A methionine sat at the center of the site, offering a flexible, nonpolar side chain from a short helix otherwise marked by glutamates. An acidic loop followed the helix, and the chain's tail added an arginine to the site. The target was a DUF2171 domain-containing protein from Haloarculaceae, and the binder was a 78-residue minibinder.

Target sequence: MHSEFSDLHRGKPIVTYDGHTIGTVQEVRSDRATVERTDDHDSLTDEIKEMLGWDDEDQTHELRREDVDRYEDEKIHIRRS

Starting binder: NPYVESLSPRKRRIYKRMRRRAKKQFTAKMRLFRRLRIALYGDGPATWDFIMRFYRIQKRIFERRFEREARLTLALVP

Predicted complex (target, then binder):
Amino acid sequence: MHSEFSDLHRGKPIVTYDGHTIGTVQEVRSDRATVERTDDHDSLTDEIKEMLGWDDEDQTHELRREDVDRYEDEKIHIRRS
Amino acid sequence: NPYVESLSPRKRRIYKRMRRRAKKQFTAKMRLFRRLRIALYGDGPATWDFIMRFYRIQKRIFERRFEREARLTLALVP
Repeated sequence: MHSEFSDLHRGKPIVTYDGHTIGTVQEVRSDRATVERTDDHDSLTDEIKEMLGWDDEDQTHELRREDVDRYEDEKIHIRRS
Repeated sequence: NPYVESLSPRKRRIYKRMRRRAKKQFTAKMRLFRRLRIALYGDGPATWDFIMRFYRIQKRIFERRFEREARLTLALVP
């Protein structure tokens, strides 16, 4: 079940379905959030970041509600699809 | 990117705006493709292997095409 972004998510890590952290929430709106991507060089997460459109030319990126699998207290999980 | 670093500040801003716009379109198409493949074949390893192989090819095509069109467009900017 999906819900929406809230101020409680600010500063929380964004993780892939298999647990890799790819960014953190900066600002929130109900249907999307501004995020700061991680700078790791892990090829596994690089493809996921690319599929989200999070290239390394920008400091901040967008995470949309449709990209989220579930909202947890300590982290936000990204859908695989 | 050496080409982008060589651009004037004005051209660099135009380049980044064009790339952001093109990237949004590309990622939306790839998201639709992924969801259709999963709906048809499930989300198992074989489906994901195909999705990722297809994505890598399409990304290469997107990057080459975007760079070509961006260079042509920016050559017309005073």

The binder's second and third helices met this methionine, Met51, and its surroundings. Each trial made substitutions in the incumbent, the best design up to that point. All structures and outcomes came from computation, and none was measured experimentally.

## Trial 1: R19L, D43Y

Carrying R19L and D43Y, the binder formed a far weaker predicted interaction than the incumbent did. Arg19, on the binder's second helix, had made salt bridges with Asp55 and Glu57 in the target's acidic loop, which leucine could not do. Binder Asp43, in a loop, had only grazed target Arg80. The lost charge pairs seemed the likelier cause, although the variant could not be placed reliably.

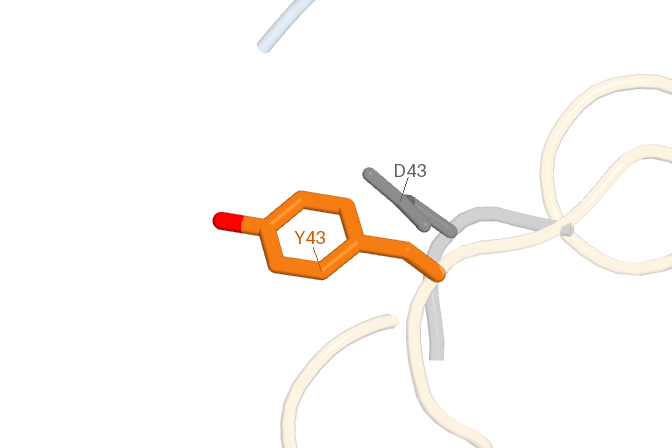
D43Y is shown with the old side chain in gray and the new in orange, with no target residue (blue in other close-ups) near enough to be drawn. Each close-up shows one of several predicted models, with close polar atoms joined by dashes; the text follows the consensus of the predictions, so the two can differ.

## Trial 2: K23A, D43S

K23A and D43S were evaluated for their effect on binding, and the prediction was strongly unfavorable. Binder Lys23 had bridged target Glu50 and Asp55 while resting against Gly53. Alanine offered neither charge nor much surface there, which may explain why no dependable complex emerged, though the loop substitution could have contributed.

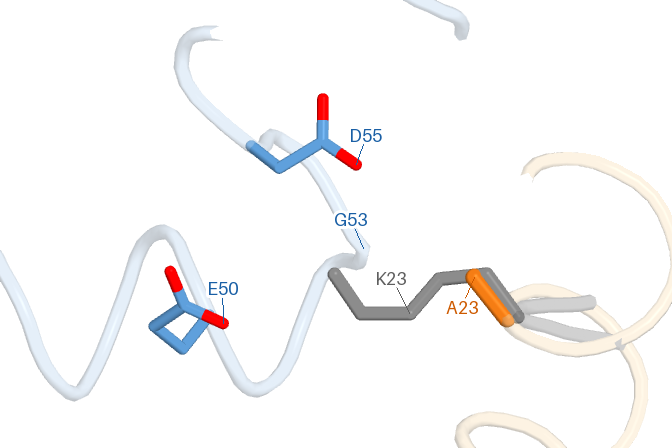
K23A is shown with target Glu50, Gly53 and Asp55.

## Trial 3: R19I, R31M, R34K, R35T

As for R19I, R31M, R34K and R35T, the binder ended up binding far worse in the model. Its second helix lost four arginines: Arg19 had paired with the target's acidic loop, Arg31 had paired with Glu66 and Asp67, Arg34 had lain against Met51, and Arg35 had hydrogen-bonded to the backbone of Glu66 and Ser81. With no trustworthy structure, these losses could not be weighed separately.

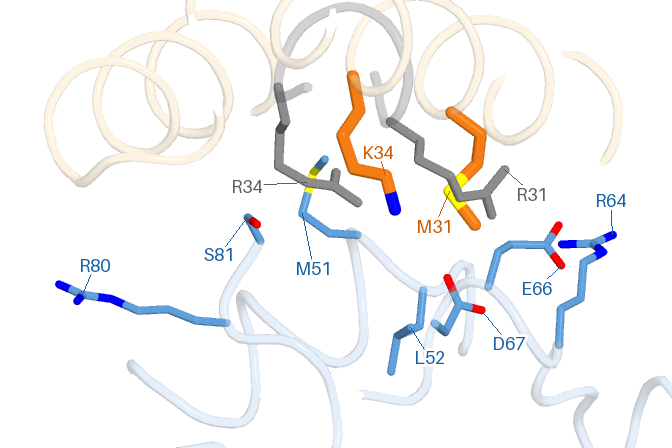
R31M and R34K are shown with target Met51, Leu52, Arg64, Glu66, Asp67, Arg80 and Ser81.

## Trial 4: T27V, P45E

T27V and P45E on the binder sent predicted binding up relative to the incumbent. Val27, like the similarly shaped threonine, only brushed target residues Glu50 to Gly53. On the binder's third helix, Pro45 had made no lasting contact, whereas Glu45 formed a salt bridge with target Arg80. That pair was a plausible source of the gain, though neither substitution was tested alone. Binder Arg19 lost its bridge to target Asp55, and binder Tyr55 its hydrogen bond to the Glu50 backbone. Both substitutions were carried forward.

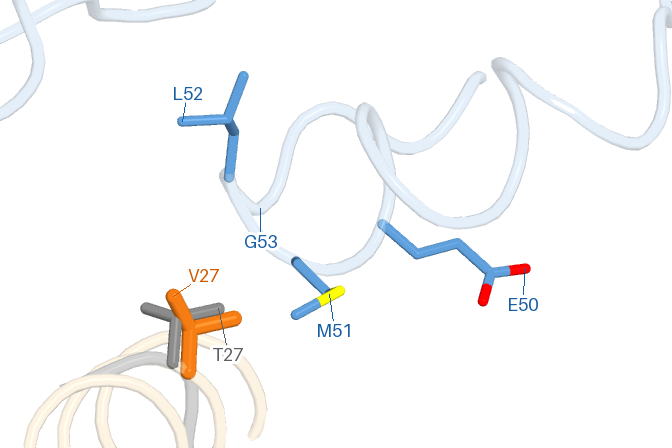
T27V is shown with target Glu50, Met51, Leu52 and Gly53.

## Trial 5: R34A, E45K

Owing to R34A and E45K, the modelled interaction was severely undermined. Binder Arg34 had covered target Met51 and hydrogen-bonded to the Ser81 backbone, roles for which alanine was too short. Lysine at binder position 45 put a positive charge where glutamate had paired with target Arg80. Either change might explain the lack of a credible binding arrangement.

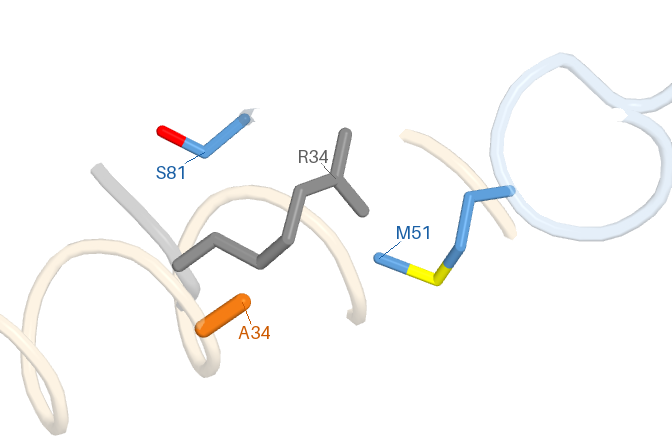
R34A is shown with target Met51 and Ser81.

## Trial 6: A22G, K23F, Y55F, E67R

The combination of A22G, K23F, Y55F and E67R was predicted to leave the binder better able to bind the target. Binder Lys23 had by now only skimmed target Glu50 and Asp55, whereas Phe23 packed against both and against Gly53. Glycine leaves the backbone exposed, and a flat ring probably suited that surface. Binder Phe55 gave up tyrosine's hydrogen bond to Glu50 but lay against both Glu50 and Met51. Positions 22 and 67 made no steady contact before or after.

Elsewhere, binder Tyr15 gained a hydrogen bond to target Glu57, Arg19 regained Asp55 and settled against Glu57, and Lys59 lost its packing with Glu50. The credit could not be divided, and all four substitutions entered the incumbent.

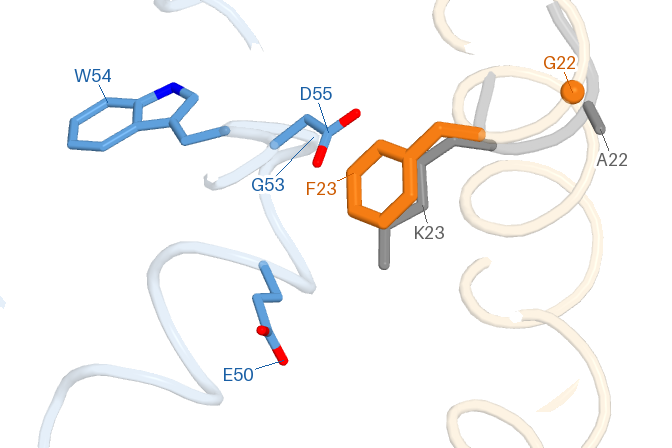
K23F and A22G are shown with target Glu50, Gly53, Trp54 and Asp55.

## Trial 7: R19N, W48Y

With R19N and W48Y, the binder's computed interaction was much weaker than the incumbent's. Binder Tyr48 kept tryptophan's contacts with target Arg80 and Ser81, but the short, neutral Asn19 let go of Asp55 and Glu57. The binder shifted, its Tyr15 losing the bond to Glu57 and its Phe23 leaving Gly53 and Asp55. New salt bridges from binder Arg20, Arg31 and Arg34 did not compensate, suggesting that Arg19 had anchored the helix to the acidic loop.

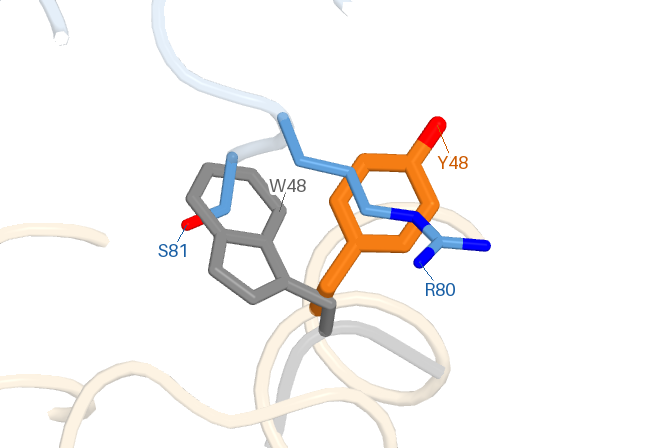
W48Y is shown with target Arg80 and Ser81.

## Trial 8: R19Y, D43I

When R19Y and D43I were evaluated for binding, the computed verdict was heavily unfavorable, and no reliable complex was found. Binder Asp43 had no steady contact in the incumbent, so suspicion fell on position 19. Tyrosine had bulk for packing but lacked the charge that had paired arginine with target Asp55 and Glu57.

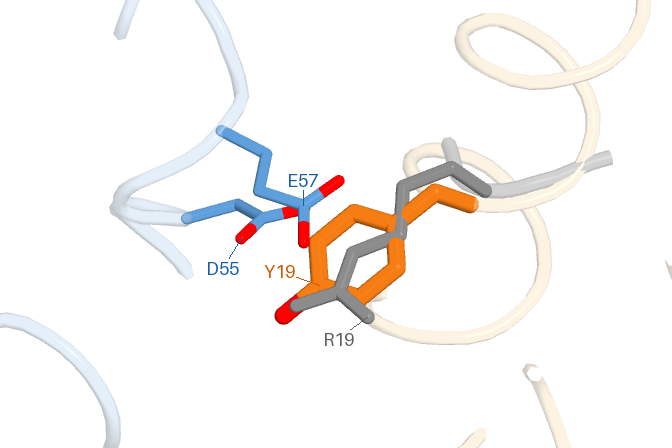
R19Y is shown with target Asp55 and Glu57.

## Trial 9: Y15M, F55M

As for Y15M and F55M, the binder ended up with far poorer predicted binding and an uncertain position on the target. Methionine could not replace the hydroxyl bond from binder Tyr15 to target Glu57. At position 55, a flexible chain probably covered target Glu50 and Met51 less well than the rigid ring had.

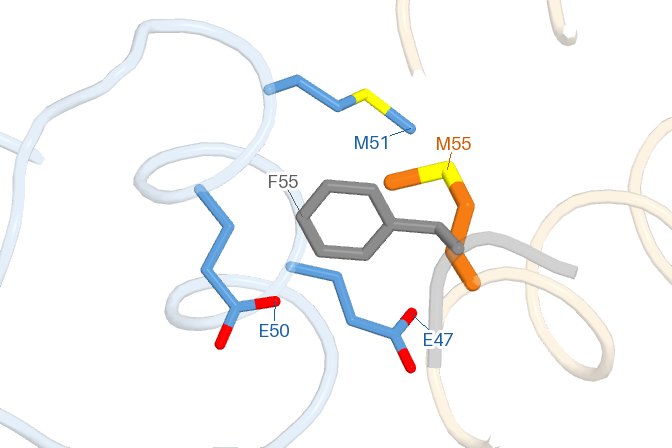
F55M is shown with target Glu47, Glu50 and Met51.

## Trial 10: R31K, W48Y

R31K and W48Y on the binder moved computed binding above the incumbent's. Lys31 gave up arginine's salt bridge to target Asp67 and remained near the like-charged Arg64, but now packed against Met51. Binder Tyr48 lay against target Tyr17 and Arg80, where tryptophan had met Arg80 and Ser81. Binder Phe23 also reached Trp54, and binder Met30 gained contact with Met51 as Met52 lost it. A better overall fit may have outweighed the lost charge pair. Both substitutions were kept.

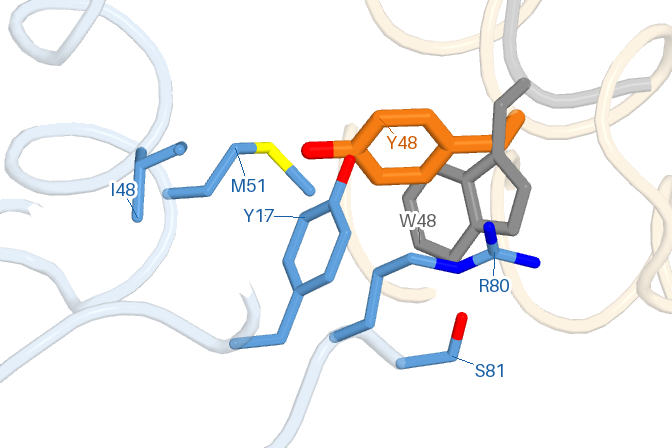
W48Y is shown with target Tyr17, Ile48, Met51, Arg80 and Ser81.

## Trial 11: K16N, F23N

Through K16N and F23N, the predicted interaction was badly undermined, leaving no well-defined complex. Binder Lys16 had scarcely reached target Glu57, whereas Phe23 had spanned Glu50, Gly53, Trp54 and Asp55. Exchanging that broad ring for a small polar amide was probably the greater loss.

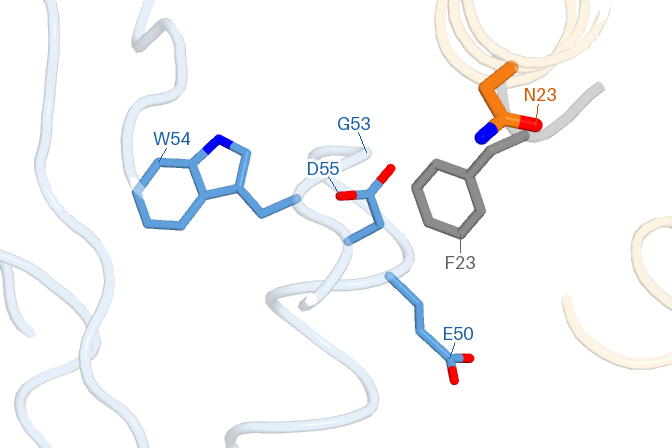
F23N is shown with target Glu50, Gly53, Trp54 and Asp55.

## Trial 12: Y15W, K16V, E45D, M52S

Together, Y15W, K16V, E45D and M52S were expected to leave the binder much less able to bind. Tryptophan lacked the hydroxyl that Tyr15 had offered target Glu57, and valine removed a nearby positive charge. Aspartate shortened the reach toward target Arg80, while serine was too small to mimic Met52 against target Glu47 and Ile48. The structure was too uncertain to show which mattered.

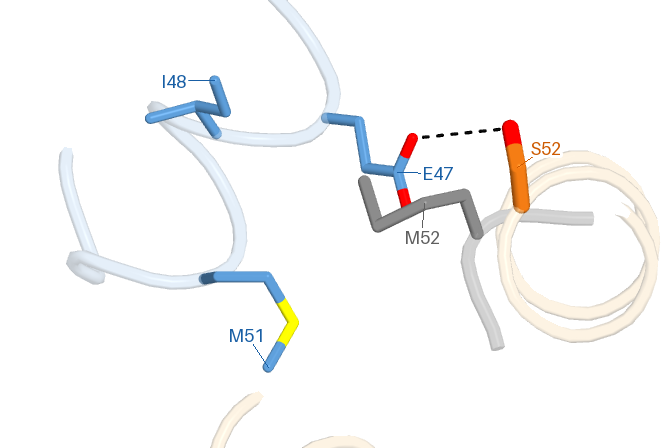
M52S is shown with target Glu47, Ile48 and Met51.

## Trial 13: Y15H, F23H, F55L, K59R

Bearing Y15H, F23H, F55L and K59R, the binder formed a modelled interaction far weaker than the incumbent's. Its His15 hardly reached target Glu57, Leu55 lost Glu50, and Met52 lost Glu47. Binder His23 added a hydrogen bond to Glu50 but left Trp54, while Arg59 kept Glu50 and added salt bridges to target Asp46 and Asp56. The new polar contacts apparently could not repay the lost packing, perhaps because water competes for exposed polar groups.

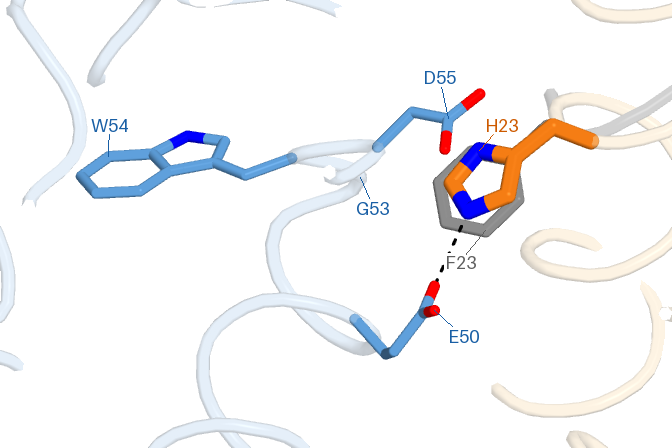
F23H is shown with target Glu50, Gly53, Trp54 and Asp55.

## Trial 14: D43N, K59H

D43N and K59H were assessed for binding, and the prediction was sharply unfavorable, with no convincing placement. Binder Lys59 had packed and paired with target Glu50, a role poorly suited to the shorter, mostly neutral histidine. Binder Asp43 had made a backbone hydrogen bond with target Arg80, which asparagine could in principle retain, although the lost negative charge may also have mattered.

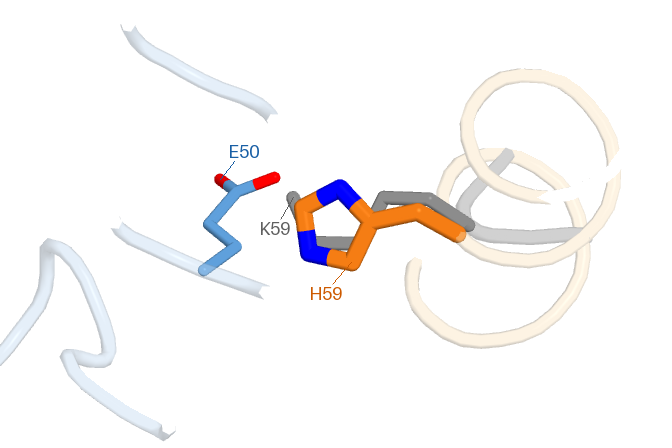
K59H is shown with target Glu50.

## Trial 15: F23I, M30F, E45N, R56K

As for F23I, M30F, E45N and R56K, the binder ended up binding much worse in the calculation, and its position shifted. Its Ile23 held target Gly53 and Asp55 but lost Glu50 and Trp54, and Asn45 reduced the Arg80 salt bridge to a hydrogen bond. Binder Phe30 and Lys56 preserved contacts with Met51 and Glu47, respectively, while Val27 left Gly53 and Phe55 left Glu47. Positions 23 and 45 seemed the likeliest causes.

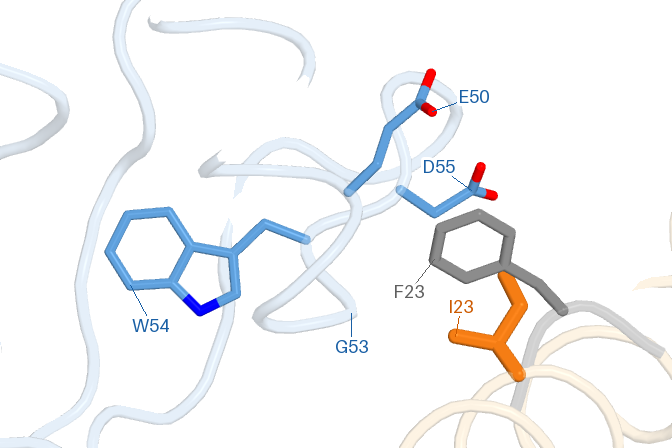
F23I is shown with target Glu50, Gly53, Trp54 and Asp55.

## Trial 16: F23Y, R34L, E45Q, F55I

F23Y, R34L, E45Q and F55I on the binder brought predicted binding far below the incumbent's. Tyrosine added a hydroxyl to the ring facing the target's loop, leucine shortened the side chain over Met51, and glutamine neutralized the partner of Arg80. Isoleucine replaced the ring against target Glu47, Glu50 and Met51. Without a secure structure, the cause remained open.

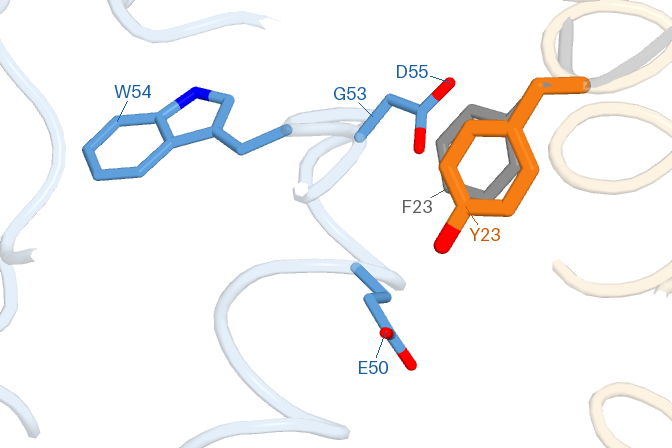
F23Y is shown with target Glu50, Gly53, Trp54 and Asp55.

## The design and its site

The best design came from trial 10, and its predicted binding far exceeded that of the start. It carried A22G, K23F, T27V, R31K, P45E, W48Y, Y55F and E67R, and its interface was modelled with confidence.

Final binder: NPYVESLSPRKRRIYKRMRRRGFKQFVAKMKLFRRLRIALYGDGEATYDFIMRFFRIQKRIFERRFRREARLTLALVP

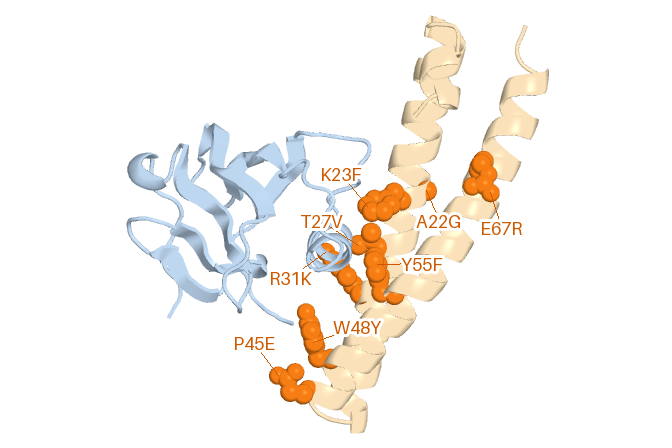
The final complex is shown with the target in pale blue, the binder in pale orange and the side chains that differ from the start as orange spheres.

Because substitutions always came in groups, the preferences at each position remained inferences. Toward the target's acidic loop, the predictions favored binder Arg19 for its reach and charge against Asp55, Asp56 and Glu57, Tyr15 for its hydrogen bond to Glu57, and Phe23 as a flat cover over Gly53 and its neighbors. Around target Met51, they favored binder Phe55 and the long side chains of Met30, Lys31 and Arg34, flanked by nonpolar Val27 and Met52. Binder Arg56 and Lys59 supplied positive partners for target Glu47 and Glu50. Target Arg80 was best met by binder Glu45, supported by Asp43 and Tyr48.

The predictions disfavored every variant that replaced Arg19, Arg34 or Asp43, that shortened, neutralized or reversed Glu45, or that traded the phenylalanines at 23 and 55 for polar or aliphatic side chains. Extra salt bridges did not rescue variants that lost packing. The favored binder laid aromatic rings across the middle of the site and held its edges with long, complementary charged side chains.